The target is a DUF4183 domain-containing protein from Amphibacillus, and the sequence shown may be only one domain of it.

Target sequence: MNKHRIKGTQVYDWTKKKQCIKISVPIRSAALSIRAETYQYNAQSDGEKYTYTNADERTEYGNRGILDPKKMTLVNLYVNGVLQPTNTYAVKEGELRFQTDRPPIADAPIILHFIKLYLT

The site is largely a face of β-strands. Leu74, Leu117 and Leu119 give it a greasy centre, Thr73 and Asn76 add polar groups, and Lys70, Lys71 and Lys116 bring positive charge. Leu83, Gln84 and Thr86 lie towards one edge.

The binder is a nanobody, a single antibody domain that reaches its target mainly through three loops, CDR1, CDR2 and CDR3. Residues are numbered sequentially along each chain.

Starting binder sequence: EVQLVESGGGLVQPGGSLRLSCAASGRTSSIVFMGWFRQAPGKGRELVASIYLHNDEIYYPDSVEGRFTISRDNAKRMVYLQMNSLRAEDTAVYYCAALTLTQGLEMKLYWGQGTQVTVSS

Predicted complex (target, then binder):
Amino acid sequence: MNKHRIKGTQVYDWTKKKQCIKISVPIRSAALSIRAETYQYNAQSDGEKYTYTNADERTEYGNRGILDPKKMTLVNLYVNGVLQPTNTYAVKEGELRFQTDRPPIADAPIILHFIKLYLT
Amino acid sequence: EVQLVESGGGLVQPGGSLRLSCAASGRTSSIVFMGWFRQAPGKGRELVASIYLHNDEIYYPDSVEGRFTISRDNAKRMVYLQMNSLRAEDTAVYYCAALTLTQGLEMKLYWGQGTQVTVSS
């Protein structure tokens, strides 16, 4: 039986650390089980471009690329550790496109956090 | 806060059909799953249909597959359960459920009050 509690969004310093986010649901009544799968796509801004692809992934942290958001329960974007409003970017399989007036500041970490829940 | 209101339960003969409705209201923007659960007397609550609201992925357990159909109307925040070929073992209280997941990774599960379905033989 998986016990999961969501601890909320963590603020990330630039460290080489696979994020471990535990998802917890206080389900008292039942046969309801919730399992989570997560993945992080990691890239680093060059200060210029607005489009990031699987080729931009920093493979020391993972190599699955930018997953299809239609297959995910939730996709969050963090730039320099700050959660981005969903109207500031678009994601599709293999592509992240910033929809801001300026690109992310040079050297800023770019993290797409993919979460898929299974309700059984 | 999400509120769920079920309707459509009742008495039906074996082989008959019923359609359950669930209206979701309140702060519904974070709902990621909706589904139907049932609980027969003396038994645990079991999932009978669910739908993933972002991509309409649907799940049924073997016990109801082919007989029950979940659907939704996004504009009206409605979820439906069409139950066909009803059997005595389908007798239960049916609950609508909604799971929310916020960007802050907080989850909450909301339940309706339930609607009784009785299949009498």

Structures and outcomes alike are computed, not measured: each effect comes from comparing how a structure prediction model rates the interface before and after a change. The parent sequence is the best design so far, and every round starts from it.

## Round 1: Tyr52 and Leu99

What happens when Tyr52→Trp in CDR2 is combined with Leu99→Ser in CDR3, one change enlarging an aromatic ring and the other shrinking a greasy side chain to a small polar one?

Prediction: computed binding is about unchanged, and the parent sequence stays as it was. Tyr52 hydrogen-bonds target Thr73 and the backbone of Met72 and Thr73. Trp52 instead packs against target Leu117, Tyr118 and Leu119. Leu99 loses its packing on target Ile34, and Ser99 finds no lasting replacement. The binder also shifts, so new greasy contact may roughly offset what is lost, though the pair cannot be separated.

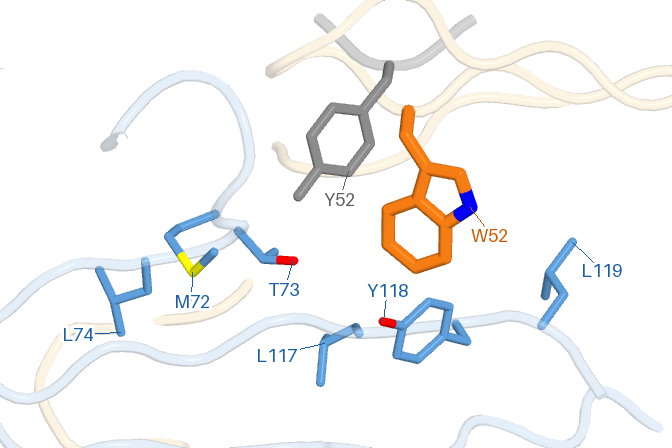
Close-up of Tyr52→Trp with target residues Met72, Thr73, Leu74, Leu117, Tyr118 and Leu119; the old side chain is gray, the new one orange and the target's residues blue. Only one of the repeated predictions is pictured each time, with dashes for its possible hydrogen bonds; the text follows the consensus of the predictions, so the two can differ.

## Round 2: Thr102 and Leu105

Both changes now fall in CDR3: Thr102→Ser, a slight trim, and Leu105→Phe, a swap of a branched side chain for an aromatic ring. Does the loop accept them?

Prediction: the pair is expected to hurt badly, and the parent sequence is kept. Before the changes, Leu105 packs on target Ile21 and Ile115, while Thr102 only grazes Leu74. Afterwards the model finds no placement it trusts, so the new contacts cannot be read. The larger ring may not fit where leucine did, but this round alone cannot say which change does the damage.

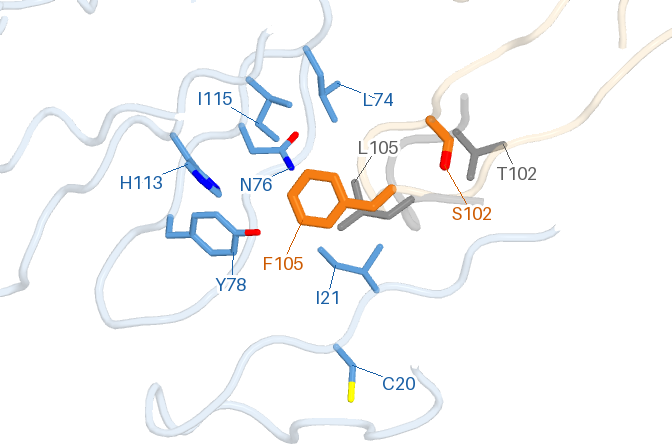
Close-up of Leu105→Phe and Thr102→Ser with target residues Cys20, Ile21, Leu74, Asn76, Tyr78, His113 and Ile115.

## Round 3: Gln103 and Leu109

Suppose CDR3 trades a polar side chain for a greasy one at Gln103→Leu, and a greasy one for a charged one at Leu109→Arg. Where does that leave the complex?

Prediction: the double change is predicted to destabilize the complex strongly, so the parent sequence carries on. Gln103 hydrogen-bonds target Asn76 through both its backbone and its side chain, and packs on Leu83. Leu109 packs on target Leu32. No trustworthy pose emerges for the variant. Leucine cannot replace the side-chain hydrogen bond, and arginine is a poor match for a greasy neighbour; either could contribute.

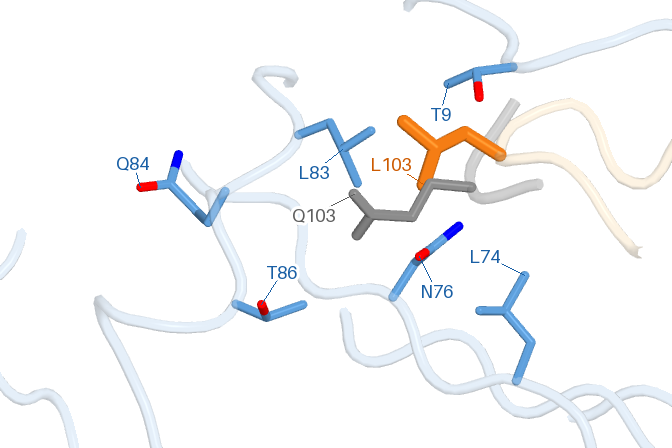
Close-up of Gln103→Leu, laid onto the earlier design's pose, with target residues Thr9, Leu74, Asn76, Leu83, Gln84 and Thr86.

## Round 4: Leu105 alone

Leu105→Phe returns, this time without any change at Thr102. Is it tolerated by itself?

Prediction: predicted affinity decreases sharply, and the parent sequence is retained. This isolates the earlier pair: Leu105→Phe is enough to cause a large loss, whatever Thr102→Ser adds. Leucine's packing on target Ile21 and Ile115 gives way to a model without a dependable pose. Phenylalanine is greasy too, so size or shape is the likelier problem, though that remains an inference.

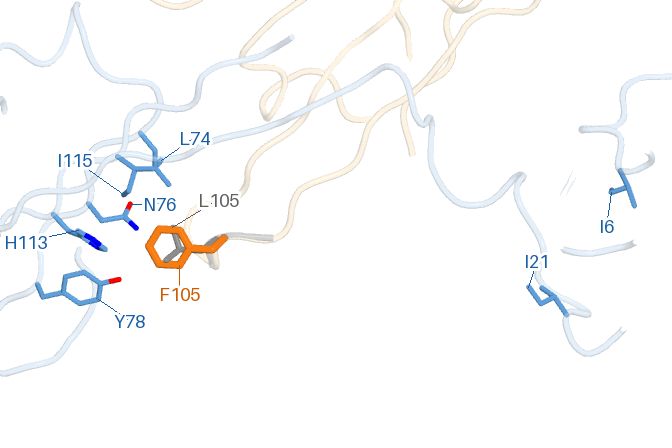
Close-up of Leu105→Phe with target residues Ile6, Ile21, Leu74, Asn76, Tyr78, His113 and Ile115.

## Round 5: Gln103 and Gly104

Two neighbours in CDR3 become long and positively charged: Gln103→Arg and Gly104→Arg. What do two arginines do here?

Prediction: predicted binding is improved, and both changes join the parent sequence. Arg103 keeps the backbone and side-chain hydrogen bonds to target Asn76 and the packing on Leu83. It adds hydrogen bonds to Tyr89 and to the backbone of Gln84, plus packing on Thr86. Arg104, like Gly104 before it, makes no lasting contact. Arginine's length and polarity plausibly help at 103, but the binder shifts and the two changes are never tested apart here.

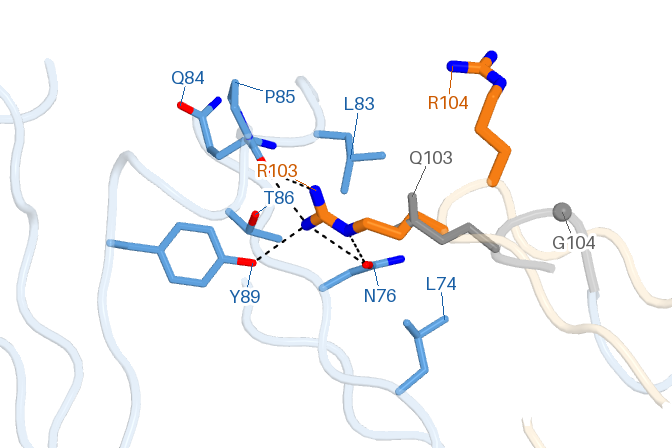
Close-up of Gln103→Arg and Gly104→Arg with target residues Leu74, Asn76, Leu83, Gln84, Pro85, Thr86 and Tyr89.

## Round 6: Arg103 to an aromatic

With arginine now at 103, what if it becomes a flat, greasy ring, Arg103→Phe?

Prediction: computed binding goes down by a large margin, and Arg103 stays in the parent sequence. Arginine's side chain hydrogen-bonds target Asn76, Tyr89 and the backbone of Gln84. Phenylalanine's side chain can make none of these bonds, which may explain the loss. The model offers no reliable pose to show what contacts remain.

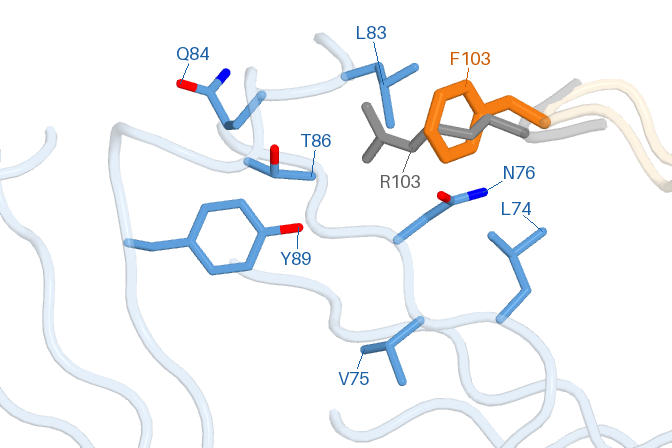
Close-up of Arg103→Phe with target residues Leu74, Val75, Asn76, Leu83, Gln84, Thr86 and Tyr89.

## Round 7: Tyr52 to an acid

Back in CDR2, Tyr52→Glu replaces an aromatic ring with a negative charge. Does the site welcome it?

Prediction: the change is predicted to stabilize the complex, and Glu52 enters the parent sequence. Tyr52 hydrogen-bonds target Thr73 and its backbone, and packs on it. Glu52 keeps a hydrogen bond to Thr73 and the packing, then adds a salt bridge with Lys116. As the binder shifts, its Glu57 also forms a salt bridge with Lys116. Opposite charges meeting is the natural explanation.

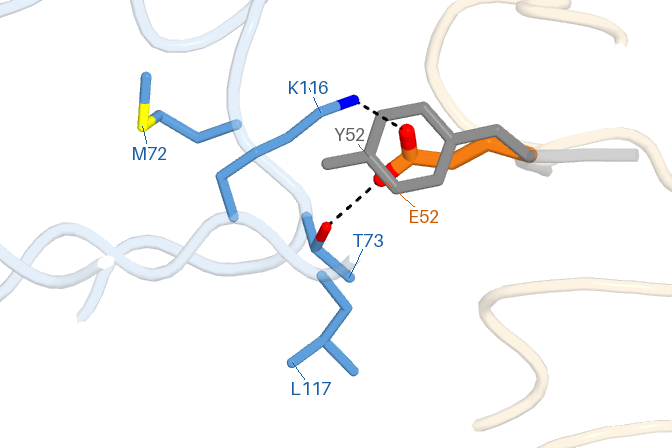
Close-up of Tyr52→Glu with target residues Met72, Thr73, Lys116 and Leu117.

## Round 8: Leu105 to a charge

An aromatic ring has already been tried at 105. How does a long, charged side chain fare in Leu105→Arg?

Prediction: predicted binding is reduced, and Leu105 remains in the parent sequence. In this parent, leucine packs on target Ile115. Arg105 still touches Ile115 and gains packing and a hydrogen bond with His113, so it makes more contacts yet ranks lower. One possible reason is the cost of placing a charge beside a greasy isoleucine.

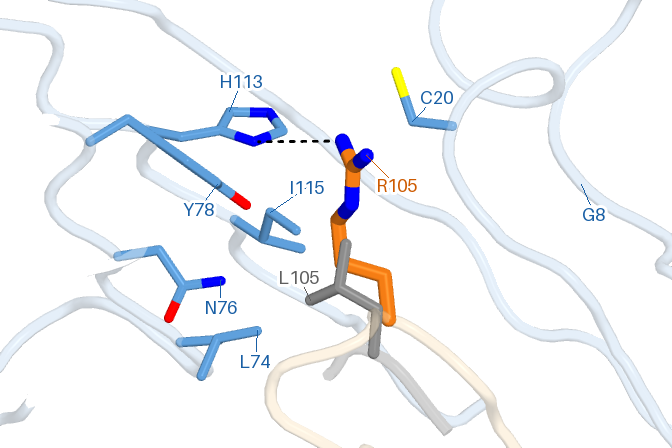
Close-up of Leu105→Arg with target residues Gly8, Cys20, Leu74, Asn76, Tyr78, His113 and Ile115.

## Round 9: Met107

Further along CDR3, Met107→Phe swaps a flexible greasy side chain for a rigid ring. Is one greasy residue as good as another?

Prediction: the change is expected to hurt, so the parent sequence keeps Met107. Methionine packs on target Ile34 and Leu117. Phe107 holds Leu117, loses Ile34, and reaches Ile6 and Ile23 instead. These contacts do not explain the drop, since greasy packing is exchanged for more of the same.

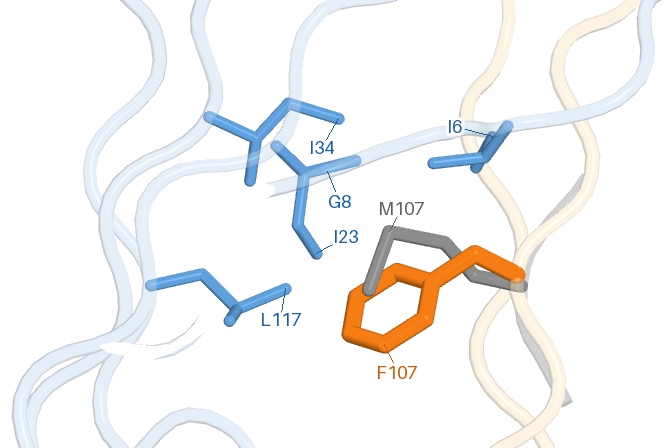
Close-up of Met107→Phe with target residues Ile6, Gly8, Ile23, Ile34 and Leu117.

## Round 10: Arg103 to a branched side chain

Arg103→Ile tests a compact greasy residue at a position already seen with glutamine and arginine. Can it hold on?

Prediction: predicted affinity decreases, and the parent sequence is unchanged. Ile103 keeps its backbone hydrogen bond to target Asn76 and its packing on Leu83. The side-chain hydrogen bonds to Asn76, Tyr89 and the backbone of Gln84 disappear, as does the packing on Thr86, and the binder shifts. Isoleucine has no polar group to replace them, which probably accounts for the loss.

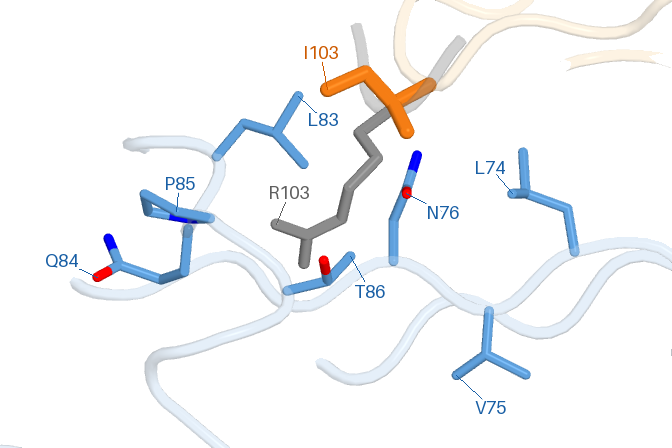
Close-up of Arg103→Ile with target residues Leu74, Val75, Asn76, Leu83, Gln84, Pro85 and Thr86.

## Round 11: Arg103 and Lys108

The same Arg103→Ile is now paired with Lys108→Gly, which removes a charged side chain elsewhere in CDR3. Does the partner alter the picture?

Prediction: the pair is predicted to destabilize the complex, and neither change is kept. Ile103 again retains only the backbone hydrogen bond to target Asn76 and packing on Leu83. Lys108 makes no lasting contact beforehand, and Gly108 merely brushes Ser24 and Pro26. The binder's His54 gains a hydrogen bond to the backbone of Pro69, but that is not enough to offset the missing arginine contacts.

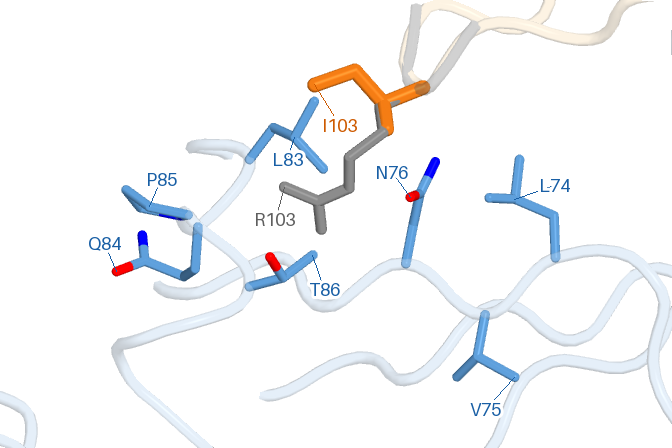
Close-up of Arg103→Ile with target residues Leu74, Val75, Asn76, Leu83, Gln84, Pro85 and Thr86.

## Round 12: Phe33

In CDR1, Phe33→Ile exchanges an aromatic ring for a smaller branched side chain. What follows?

Prediction: computed binding goes up, and Ile33 becomes part of the parent sequence. Both residues pack on target Leu117 and Leu119, so the direct contacts look alike. The binder shifts, however: Phe37 and Ser50 now pack on Leu119 and Leu99 reaches Leu117, while Phe37 gives up Leu32. A smaller side chain may let its neighbours settle closer to the strand.

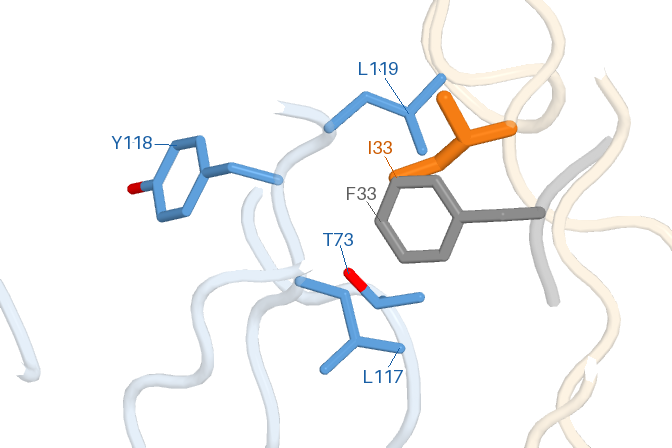
Close-up of Phe33→Ile with target residues Thr73, Leu117, Tyr118 and Leu119.

## Round 13: Arg103 to leucine

Leucine appeared at 103 earlier alongside a second change. How does Arg103→Leu do alone in the current parent?

Prediction: predicted binding is reduced, and Arg103 holds its place. Only the backbone hydrogen bond to target Asn76 survives. The side-chain hydrogen bonds are gone, along with the packing on Leu83 and Thr86. As with the other greasy replacements, the lack of a polar group is a plausible cause.

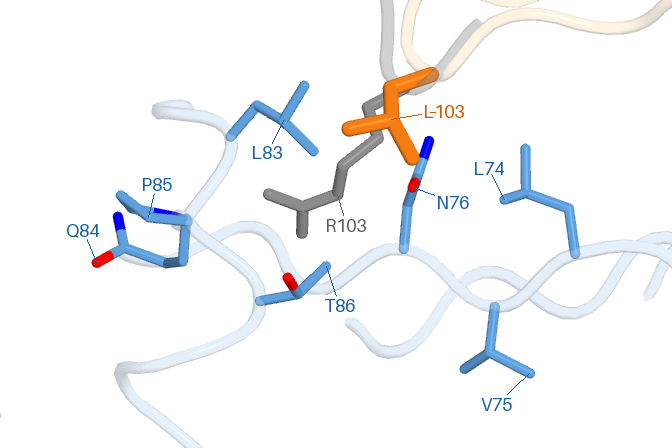
Close-up of Arg103→Leu with target residues Leu74, Val75, Asn76, Leu83, Gln84, Pro85 and Thr86.

## Round 14: His54

His54→Tyr puts a larger aromatic side chain in CDR2. Does it matter?

Prediction: predicted affinity is about level, so the parent sequence keeps His54. Histidine hydrogen-bonds the backbone of target Lys70 and Met72, whereas Tyr54 only skims Thr73. The binder's Glu52 also loses its hydrogen bond to Thr73. These losses suggest a weaker interface, and the contacts do not show what compensates.

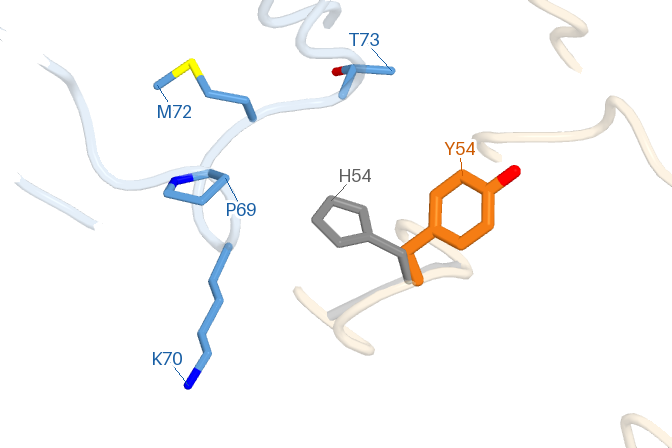
Close-up of His54→Tyr with target residues Pro69, Lys70, Met72 and Thr73.

## Round 15: Ile33 and Glu57

Ile33→Tyr brings an aromatic ring back to CDR1, while Glu57→Leu removes a negative charge from CDR2. What does the combination do?

Prediction: the pair is expected to hurt, and the parent sequence stands. Tyr33 keeps its packing on target Leu117 and Leu119 and adds a hydrogen bond to the backbone of Leu117. Leu57 loses the salt bridge with Lys116. The binder shifts, and Leu47 and Leu99 lose packing on Leu119. Losing the charge pair is a likely contributor, but the two changes are not separated.

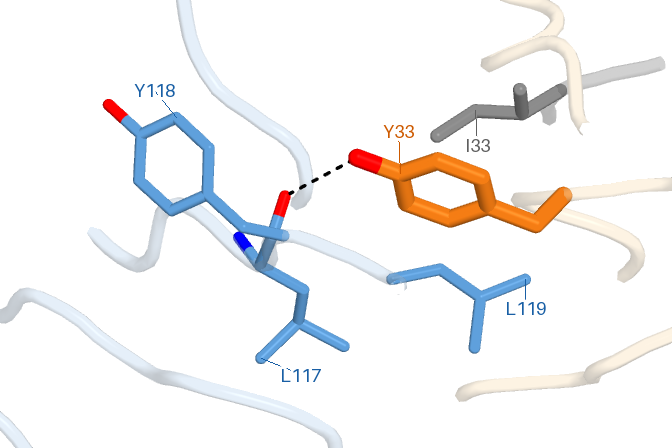
Close-up of Ile33→Tyr with target residues Leu117, Tyr118 and Leu119.

## The overall best

The best design is the parent sequence from round 12, carrying Phe33→Ile, Tyr52→Glu, Gln103→Arg and Gly104→Arg. Its predicted binding is far better than the starting design's, and its modelled interface is confident. Whether it truly binds is unknown.

Final binder sequence: EVQLVESGGGLVQPGGSLRLSCAASGRTSSIVIMGWFRQAPGKGRELVASIELHNDEIYYPDSVEGRFTISRDNAKRMVYLQMNSLRAEDTAVYYCAALTLTRRLEMKLYWGQGTQVTVSS

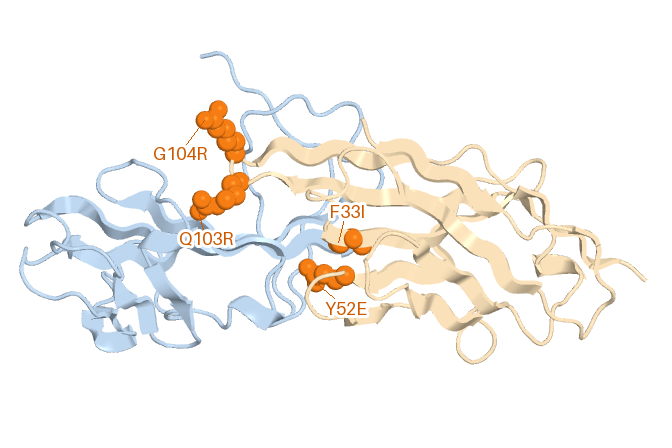
The whole final complex, with the target pale blue, the binder pale orange and the side chains that differ from the start shown as orange spheres.

## What this target wants from a binder

The predictions favor a greasy centre framed by well-placed polar and charged side chains. At 103, they favor a long side chain that can hydrogen-bond around target Asn76, Gln84 and Tyr89. Arginine outranks phenylalanine, isoleucine and leucine there, although its gain over glutamine arrived together with Arg104, which has no lasting contact of its own.

In CDR2, an acid at 52 suits target Lys116 and Thr73. Glu57 also pairs with Lys116 and seems worth keeping, though its removal was tested only alongside another change. Position 54 looks more forgiving.

Against the greasy strand, Ile33 is preferred to phenylalanine beside target Leu117 and Leu119; the case against tyrosine is less certain because it came in a pair. Leu105 is best left alone, since both an aromatic ring and a charge lower the prediction beside Ile115. Met107 is likewise preferred to phenylalanine. The things to avoid are greasy replacements for Arg103 and bulk or charge at 105. A count of contacts is not a safe guide by itself, as Arg105 shows.